# A minibinder against N-(5'-phosphoribosyl)anthranilate isomerase

## The starting design

The starting design is a 64-residue helical minibinder that lays its first helix against a helical surface of a bacterial N-(5'-phosphoribosyl)anthranilate isomerase.

Target sequence: MAKVKICGITNLEDALLSQELGADFLGFILYPKSQRYINLEEAIKIKKHLKIPTVGVIVNEPLNTVKELLNYFDFIQLHGDEDCTYSISNRIIKVFRVKDKLPDIEKCWDENLILFDTLSDKYGGTGKSFNWNILKTLKRNFFVSGGLNEENVQHLKDIKPYAVDVASGVEEKPGKKNPDKLEKFIKRAKAL

Starting binder sequence: SLADMKDPDAKALAIARHGIFLWKVEKDLKRRGFSGERIEATLQQFRRLFEATGDVDLAMRLYQ

Folding the sequences together gives this model.
């Protein structure tokens, strides 16, 4: 049974609905170039109504900024090119962008959650999937992200991820979740 | 009324809860086999009620 992260939360309605439907993590994208960007002040306002873990998602912010953001979110997800100098807390989620083979996973991340997303020239999700079979040999907990939706999430059954992560795949438009897609995705992911 | 709510945080919460309520009503009426026309009329009645009261709990009680 996989845990579920709903990422790209931009408003209170989508946050509350995702939590009610059984999401395990909610992601807030703090990268201004994202179509799902939310500023810190607004994310904090939403967080105060939540009982499930929250994840601040950033791209190549200074280390001191990461330290400060850990005061506001349960986890900080590093979605850029951050190296082992960023391994400052077990509440860091390290993202690996992949295409056709497992990346080298540095030992500095051994005590961290890790997330695999589809490789792209731009930061953030592309809405495309990568070949998930490369993950079958990995013997640790990981999130699978990249191109997931309610129609393909069941194909992860044999991958046995710790968690699945979705943003655009459950939206009616960038930054707005579709309630029916949310419900289907979460139910199907929980059934893995 | 919704317009009379002064606390922006409480107002935002009421609006969010009401949006979720409307989705649940629509889903329930579809499951029961109501026409799209009757569903939309029902949703509009609840929108008018919410504009007048700001009270999502009232709407939820009335729908039961």
């Amino acid at each position: 049974m996989a845990k579920v992260k709903i990422c790209g939360i931009t408003n209170l309605e989508d946050a509350l609905l995702s939590q009610e439907l059984g999401a395990d993590f909610l992601g807030f994208i703090l990268y201004p170039k994202s179509q799902r960007y939310i500023n810190l002040e607004e994310a904090i306002k939403i967080k105060k109504h939540l009982k499930i873990p929250t994840v601040g998602v950033i791209v190549n912010e200074p280390l001191n900024t990461v330290k400060e953001l850990l005061n506001y979110f349960d986890f900080i997800q590093l979605h850029g090119d951050e190296d082992c100098t960023y391994s400052i807390s077990n509440r860091i989620i390290k993202v690996f962008r992949v295409k056709d083979k497992l990346p080298d996973i540095e030992k500095c991340w051994d005590e961290n959650l890790i997330l695999f997303d589809t490789l792209s020239d731009k930061y953030g999700g592309t809405g495309k999937s990568f070949n998930w079979n490369i993950l079958k040999t990995l013997k640790r907990n990981f999130f699978v992200s990249g191109g997931l939706n309610e129609e393909n999430v069941q194909h992860l059954k044999d991958i046995k991820p710790y968690a699945v992560d979705v943003a655009s795949g459950v939206e009616e438009k960038p930054g707005k979740k579709n309630p029916d897609k949310l419900e289907k995705f979460i139910k199907r992911a929980k059934a893995l | 009324s919704l317009a009379d709510m002064k606390d922006p945080d409480a107002k935002a919460l009421a609006i969010a809860r009401h949006g979720i309520f409307l989705w649940k009503v629509e889903k329930d009426l579809k499951r029961r086999g109501f026409s799209g026309e009757r569903i939309e009329a029902t949703l509009q009645q609840f929108r008018r009620l919410f504009e007048a009261t700001g009270d999502v709990d009232l709407a939820m009680r009335l729908y039961q």

At one end of the interface, binder D9 forms a salt bridge with target K48 and a hydrogen bond with target H49. Binder L13, A16 and I20 follow along the helix, covering target L12, E13, L16, L17 and H49. Farther on, binder W23 lies near target P179, while binder K24 and K27 pair with target E20 and E183, respectively.

All structures and binding effects here are computed estimates that experiments would have to confirm. Each variant makes one swap in the binder and is compared with the best design so far.

## The binding face of helix 1

W23->L replaces a tryptophan that rests against target L17, P179 and E183 and hydrogen-bonds to D180. The predicted effect is strongly negative. The variant cannot be placed reliably on the target, probably because leucine offers neither the broad ring nor its hydrogen-bond donor.

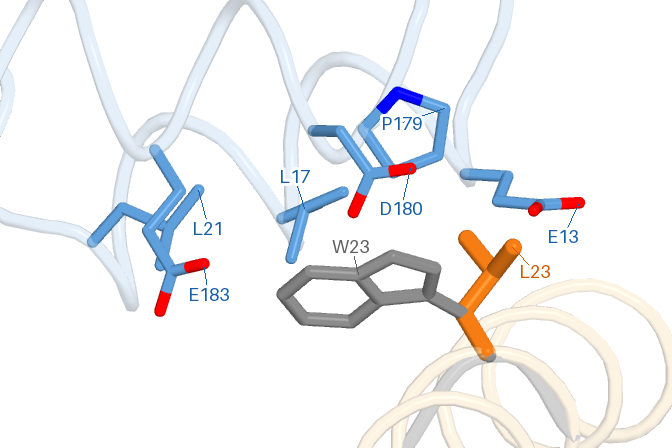
W23->L laid onto the earlier design's pose near target L17, P179 and D180, with the old side chain gray, the new one orange and target residues blue. Here and below, any dashes link polar atoms that lie close in one sampled model; the text counts only contacts that most of the models share.

D9->N turns the aspartate that engages target K48 and H49 into an amide. This is expected to reduce affinity sharply. N9 keeps no lasting contact with the target. Since the two side chains are similar in shape, the negative charge is the likely missing ingredient.

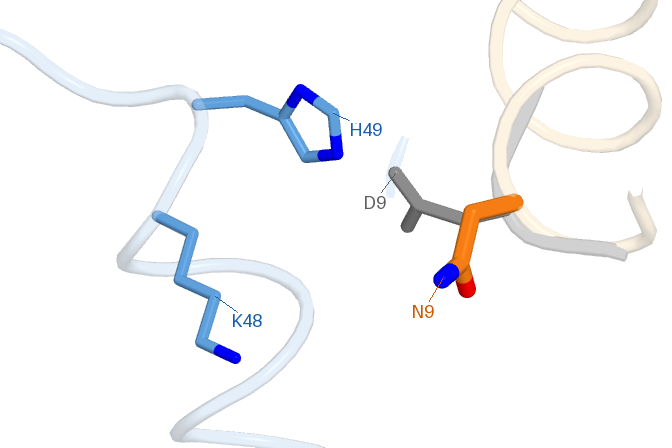
D9->N beside target K48 and H49.

I20->L moves the branch point of a side chain nestled against target E13, L16 and L17. The modelled interaction gets much weaker, and the binding mode becomes uncertain. Leucine matches isoleucine in size and hydrophobicity, which suggests that this spot selects for shape.

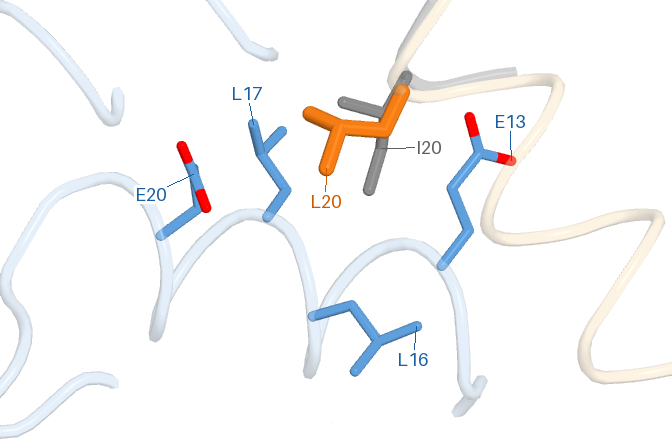
I20->L with target E13, L16, L17 and E20.

K27->Q neutralizes the lysine paired with target E183. The predicted effect is negative. Q27 hydrogen-bonds to target D180 instead, apparently a poor trade for a salt bridge on this acidic patch.

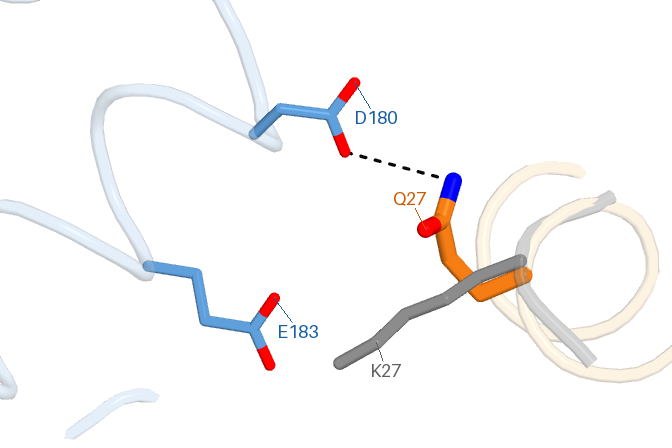
K27->Q next to target D180 and E183.

A16->K puts a long, charged side chain where a methyl group meets target L12 and E13. A large loss of affinity is expected. No dependable placement emerges: although lysine could in principle pair with target E13, there is probably too little room for it.

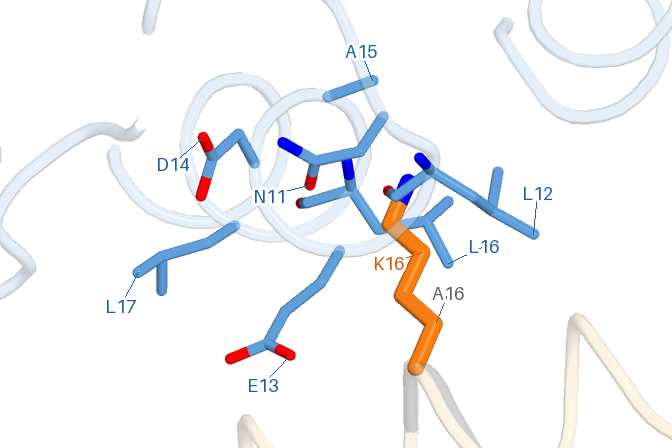
A16->K laid onto the earlier design's pose, near target L12, E13, L16 and L17.

## Helix 3 and the edges of the binding face

Y63->H changes a tyrosine in helix 3 that has no persistent contact with the target. The predicted effect is positive, and the swap is carried forward in the new best design so far. H63 also stays clear of the target, so the contacts do not explain the gain.

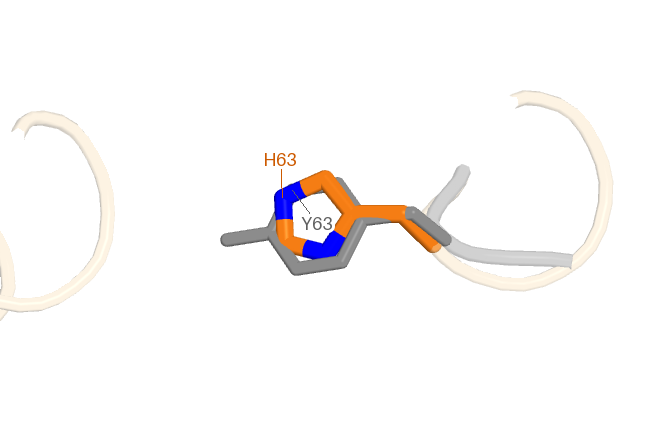
Y63->H, with no target residue close enough to be drawn.

G19->Y adds an aromatic ring where helix 1 only grazes target E13. The modelled interaction gets weaker. Y19 does reach target E13, K176 and P179, but a side chain here may disturb how the rest of the helix sits.

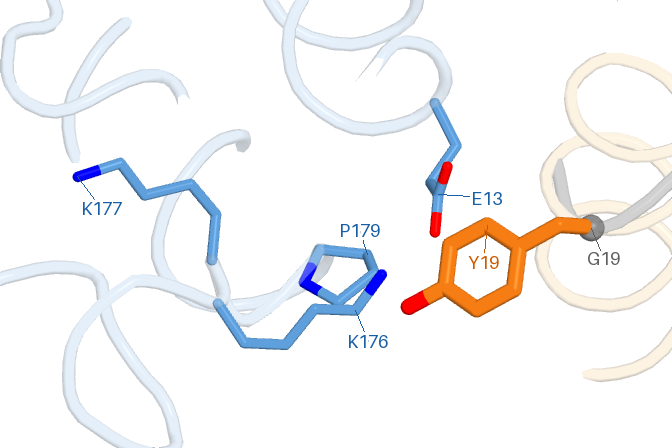
G19->Y among target E13, K176, K177 and P179.

A12->S adds a hydroxyl to a helix 1 alanine that brushes target L12. The swap is expected to reduce affinity. S12 makes the same faint contact, while binder D9 regains its hydrogen bond to target H49 and binder L13 its contact with target L12, both absent from the best design so far. These may not offset serine's lower helix propensity or its polarity beside a leucine.

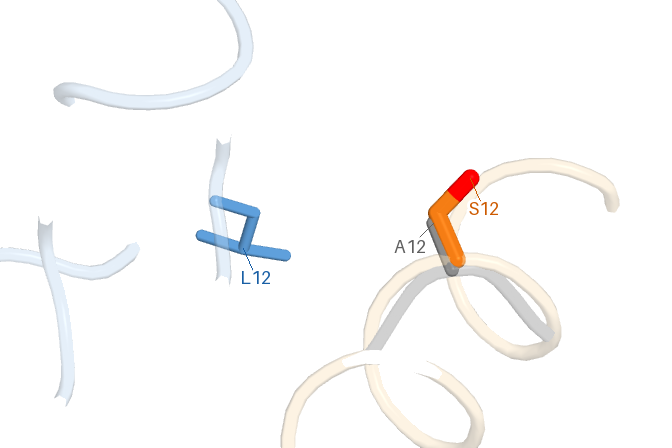
A12->S beside target L12.

## The patches around target P179 and L12

W23->R substitutes arginine for the tryptophan that spans target L17, P179, D180 and E183. The modelled interaction weakens greatly, leaving the binder's position in doubt. A positive charge might seem suited to the nearby acids, but a flexible chain probably cannot cover the leucine and proline as the rigid ring does.

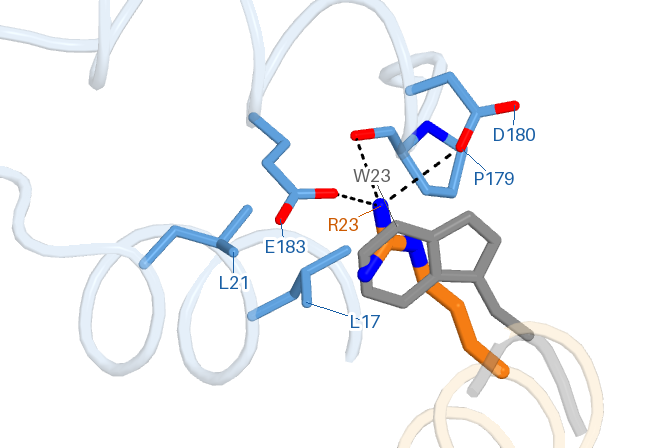
W23->R facing target L17, L21, P179, D180 and E183.

W23->Q trades the same ring, with its hydrogen bond to target D180, for an amide. Affinity is expected to fall steeply. Again there is no trustworthy model of the complex. Glutamine can donate a hydrogen bond, so that ability alone seems insufficient.

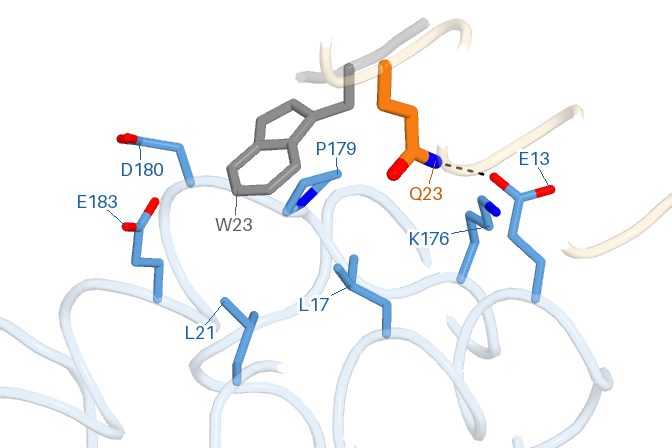
W23->Q near target L17, P179, D180 and E183.

A16->F brings a large hydrophobic ring to the alanine that sits against target L12 and E13. The predicted effect is heavily negative, with no well-defined binding mode. Lysine and phenylalanine differ in chemistry but share bulk, making crowding the likeliest cause for both.

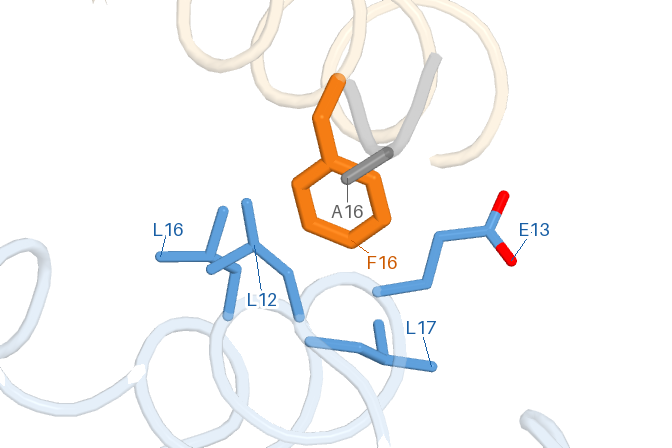
A16->F against target L12, E13, L16 and L17.

## The periphery of the interface

L43->K places a charge on helix 2, at a leucine that does not regularly meet the target. The swap is expected to enhance affinity, and it joins H63 in the best design so far. K43 forms no stable target contact either. Lysine may suit the binder's own surface better, though the interface offers no explanation.

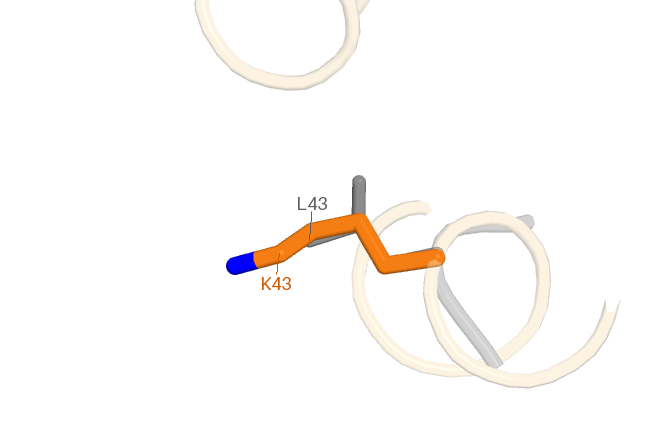
L43->K, with no target residue within drawing range.

A12->S is now made in the design carrying K43, where the alanine still lightly touches target L12. The predicted effect is negative here too. Serine's contact remains marginal, and the agreement between the two backgrounds supports a preference for alanine.

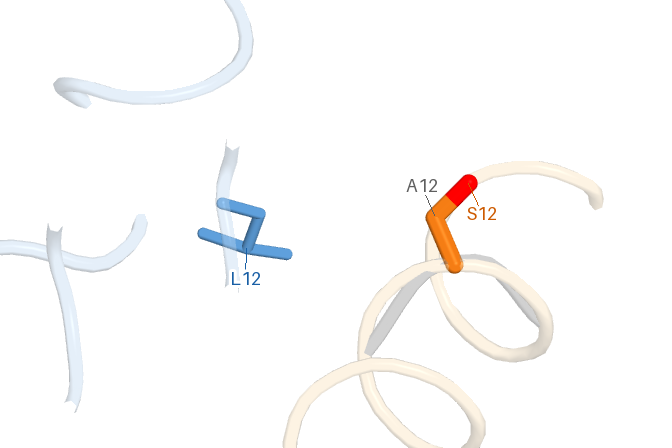
A12->S in the design carrying K43, with target L12.

H18->F replaces a helix 1 histidine that has no sustained contact with the target. The modelled interaction becomes far weaker. F18 does not engage the target either, so the contacts leave this unexplained. One possibility is that the histidine helps position helix 1 within the binder.

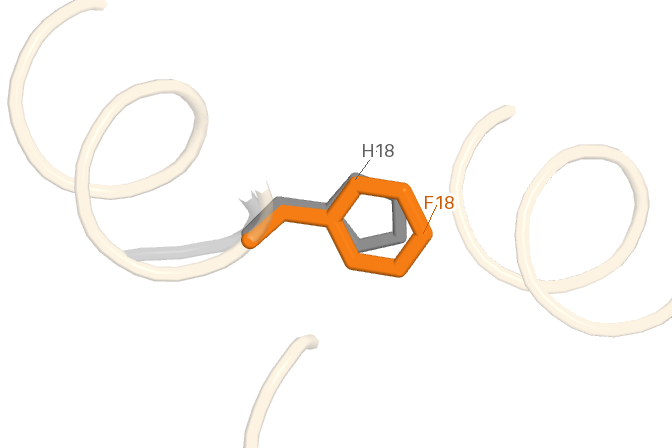
H18->F, with no target residue near enough to show.

M60->E introduces an acid into helix 3, at a methionine that stays out of the interface. Affinity is expected to drop. E60 likewise finds no partner on the target, so any cause is probably indirect, such as poorer packing within the binder.

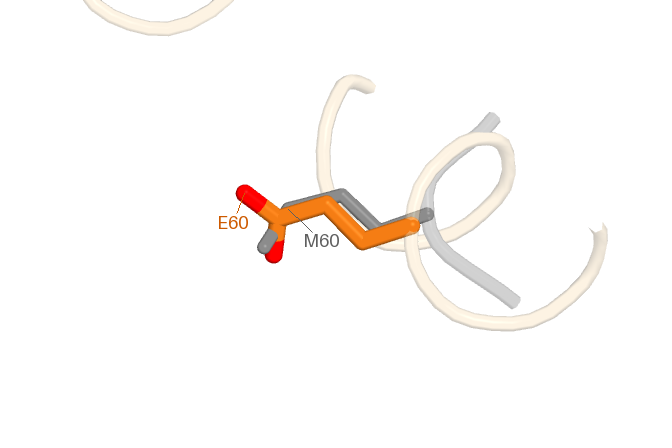
M60->E, with no target residue close enough to appear.

## The surface around target L17 and E13

W23->H puts a smaller aromatic ring in place of the tryptophan touching target L17, P179, D180 and E183. The predicted effect is large and negative. H23 retains only the contact with target P179. Together with leucine, arginine and glutamine, this suggests that the site needs the full breadth of tryptophan's fused rings.

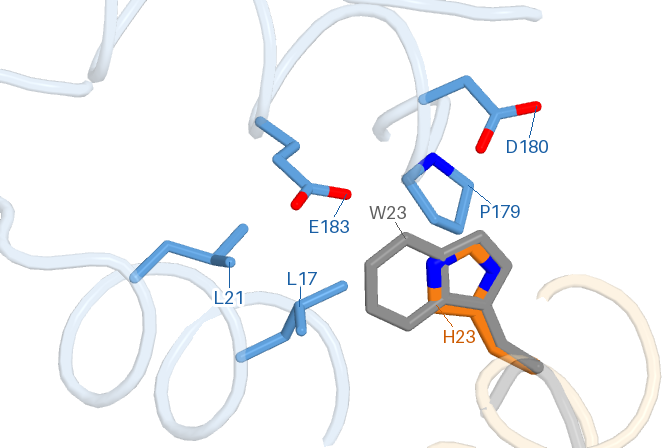
W23->H with target L17, L21, P179, D180 and E183.

G19->Q gives a polar side chain to the glycine that skims target E13. This is expected to reduce affinity markedly, even though Q19 now rests against that glutamate. Both swaps here add contact yet do worse, so the close approach allowed by glycine may matter more. The contacts do not show why glutamine costs more than tyrosine.

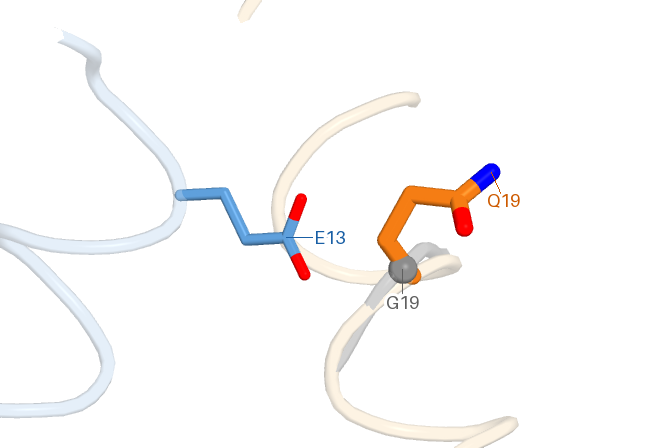
G19->Q beside target E13.

I20->Y enlarges the isoleucine that, in the best design so far, leans on target L16 and L17. The modelled interaction gets drastically weaker, and the variant has no convincing placement. As with leucine, the likely problem is a shape that does not fit against the target's leucines.

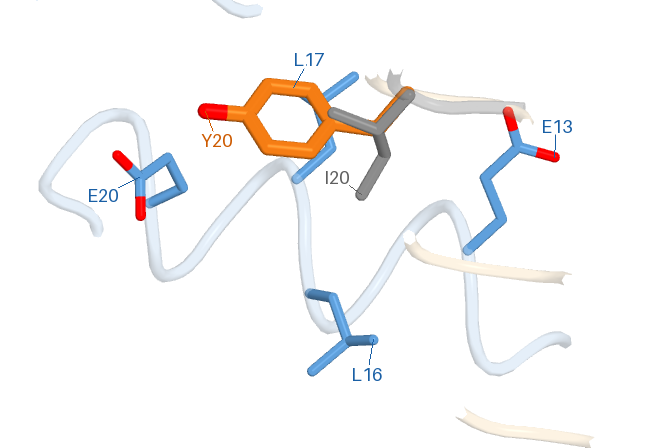
I20->Y near target E13, L16, L17 and E20.

## The resulting design

The best design overall carries Y63->H and L43->K. It is predicted to bind more strongly than the starting design, and its interface is modelled with confidence.

Final binder sequence: SLADMKDPDAKALAIARHGIFLWKVEKDLKRRGFSGERIEATKQQFRRLFEATGDVDLAMRLHQ

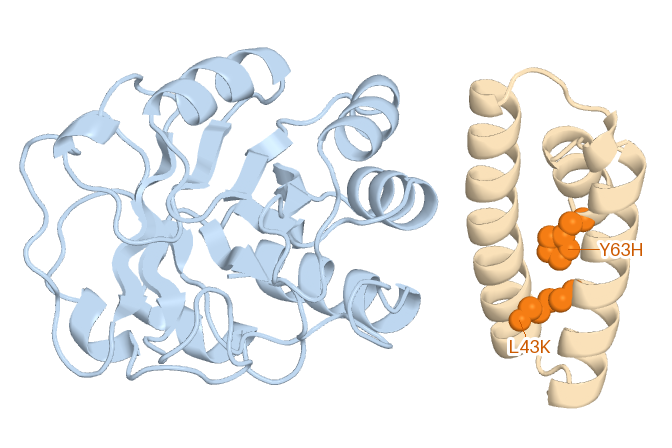
The whole final complex, with the target pale blue, the binder pale orange and the side chains that differ from the start as orange spheres.

## What this target wants from a binder

The predictions favor a single helix with a closely fitted, mostly nonpolar centre. At binder position 23, they favor tryptophan, which covers target L17, P179 and E183 and hydrogen-bonds to D180. Position 20 does best with isoleucine against target L16 and L17, and position 16 with a small alanine against target L12 and E13.

Toward the ends, they favor complementary charges: aspartate at binder position 9 for target K48, and lysine at 27 for target E183. Binder L13, against target L12 and H49, and binder K24, paired with target E20, also belong to the modelled interface, though neither is tested by a swap.

The predictions argue against neutralizing binder D9 or K27, adding bulk at 16 or 19, reshaping 20 or 23, and putting serine at 12. Positions outside the interface need care too: the computed results favor histidine at 63 and lysine at 43, but disfavor phenylalanine at 18 and glutamate at 60.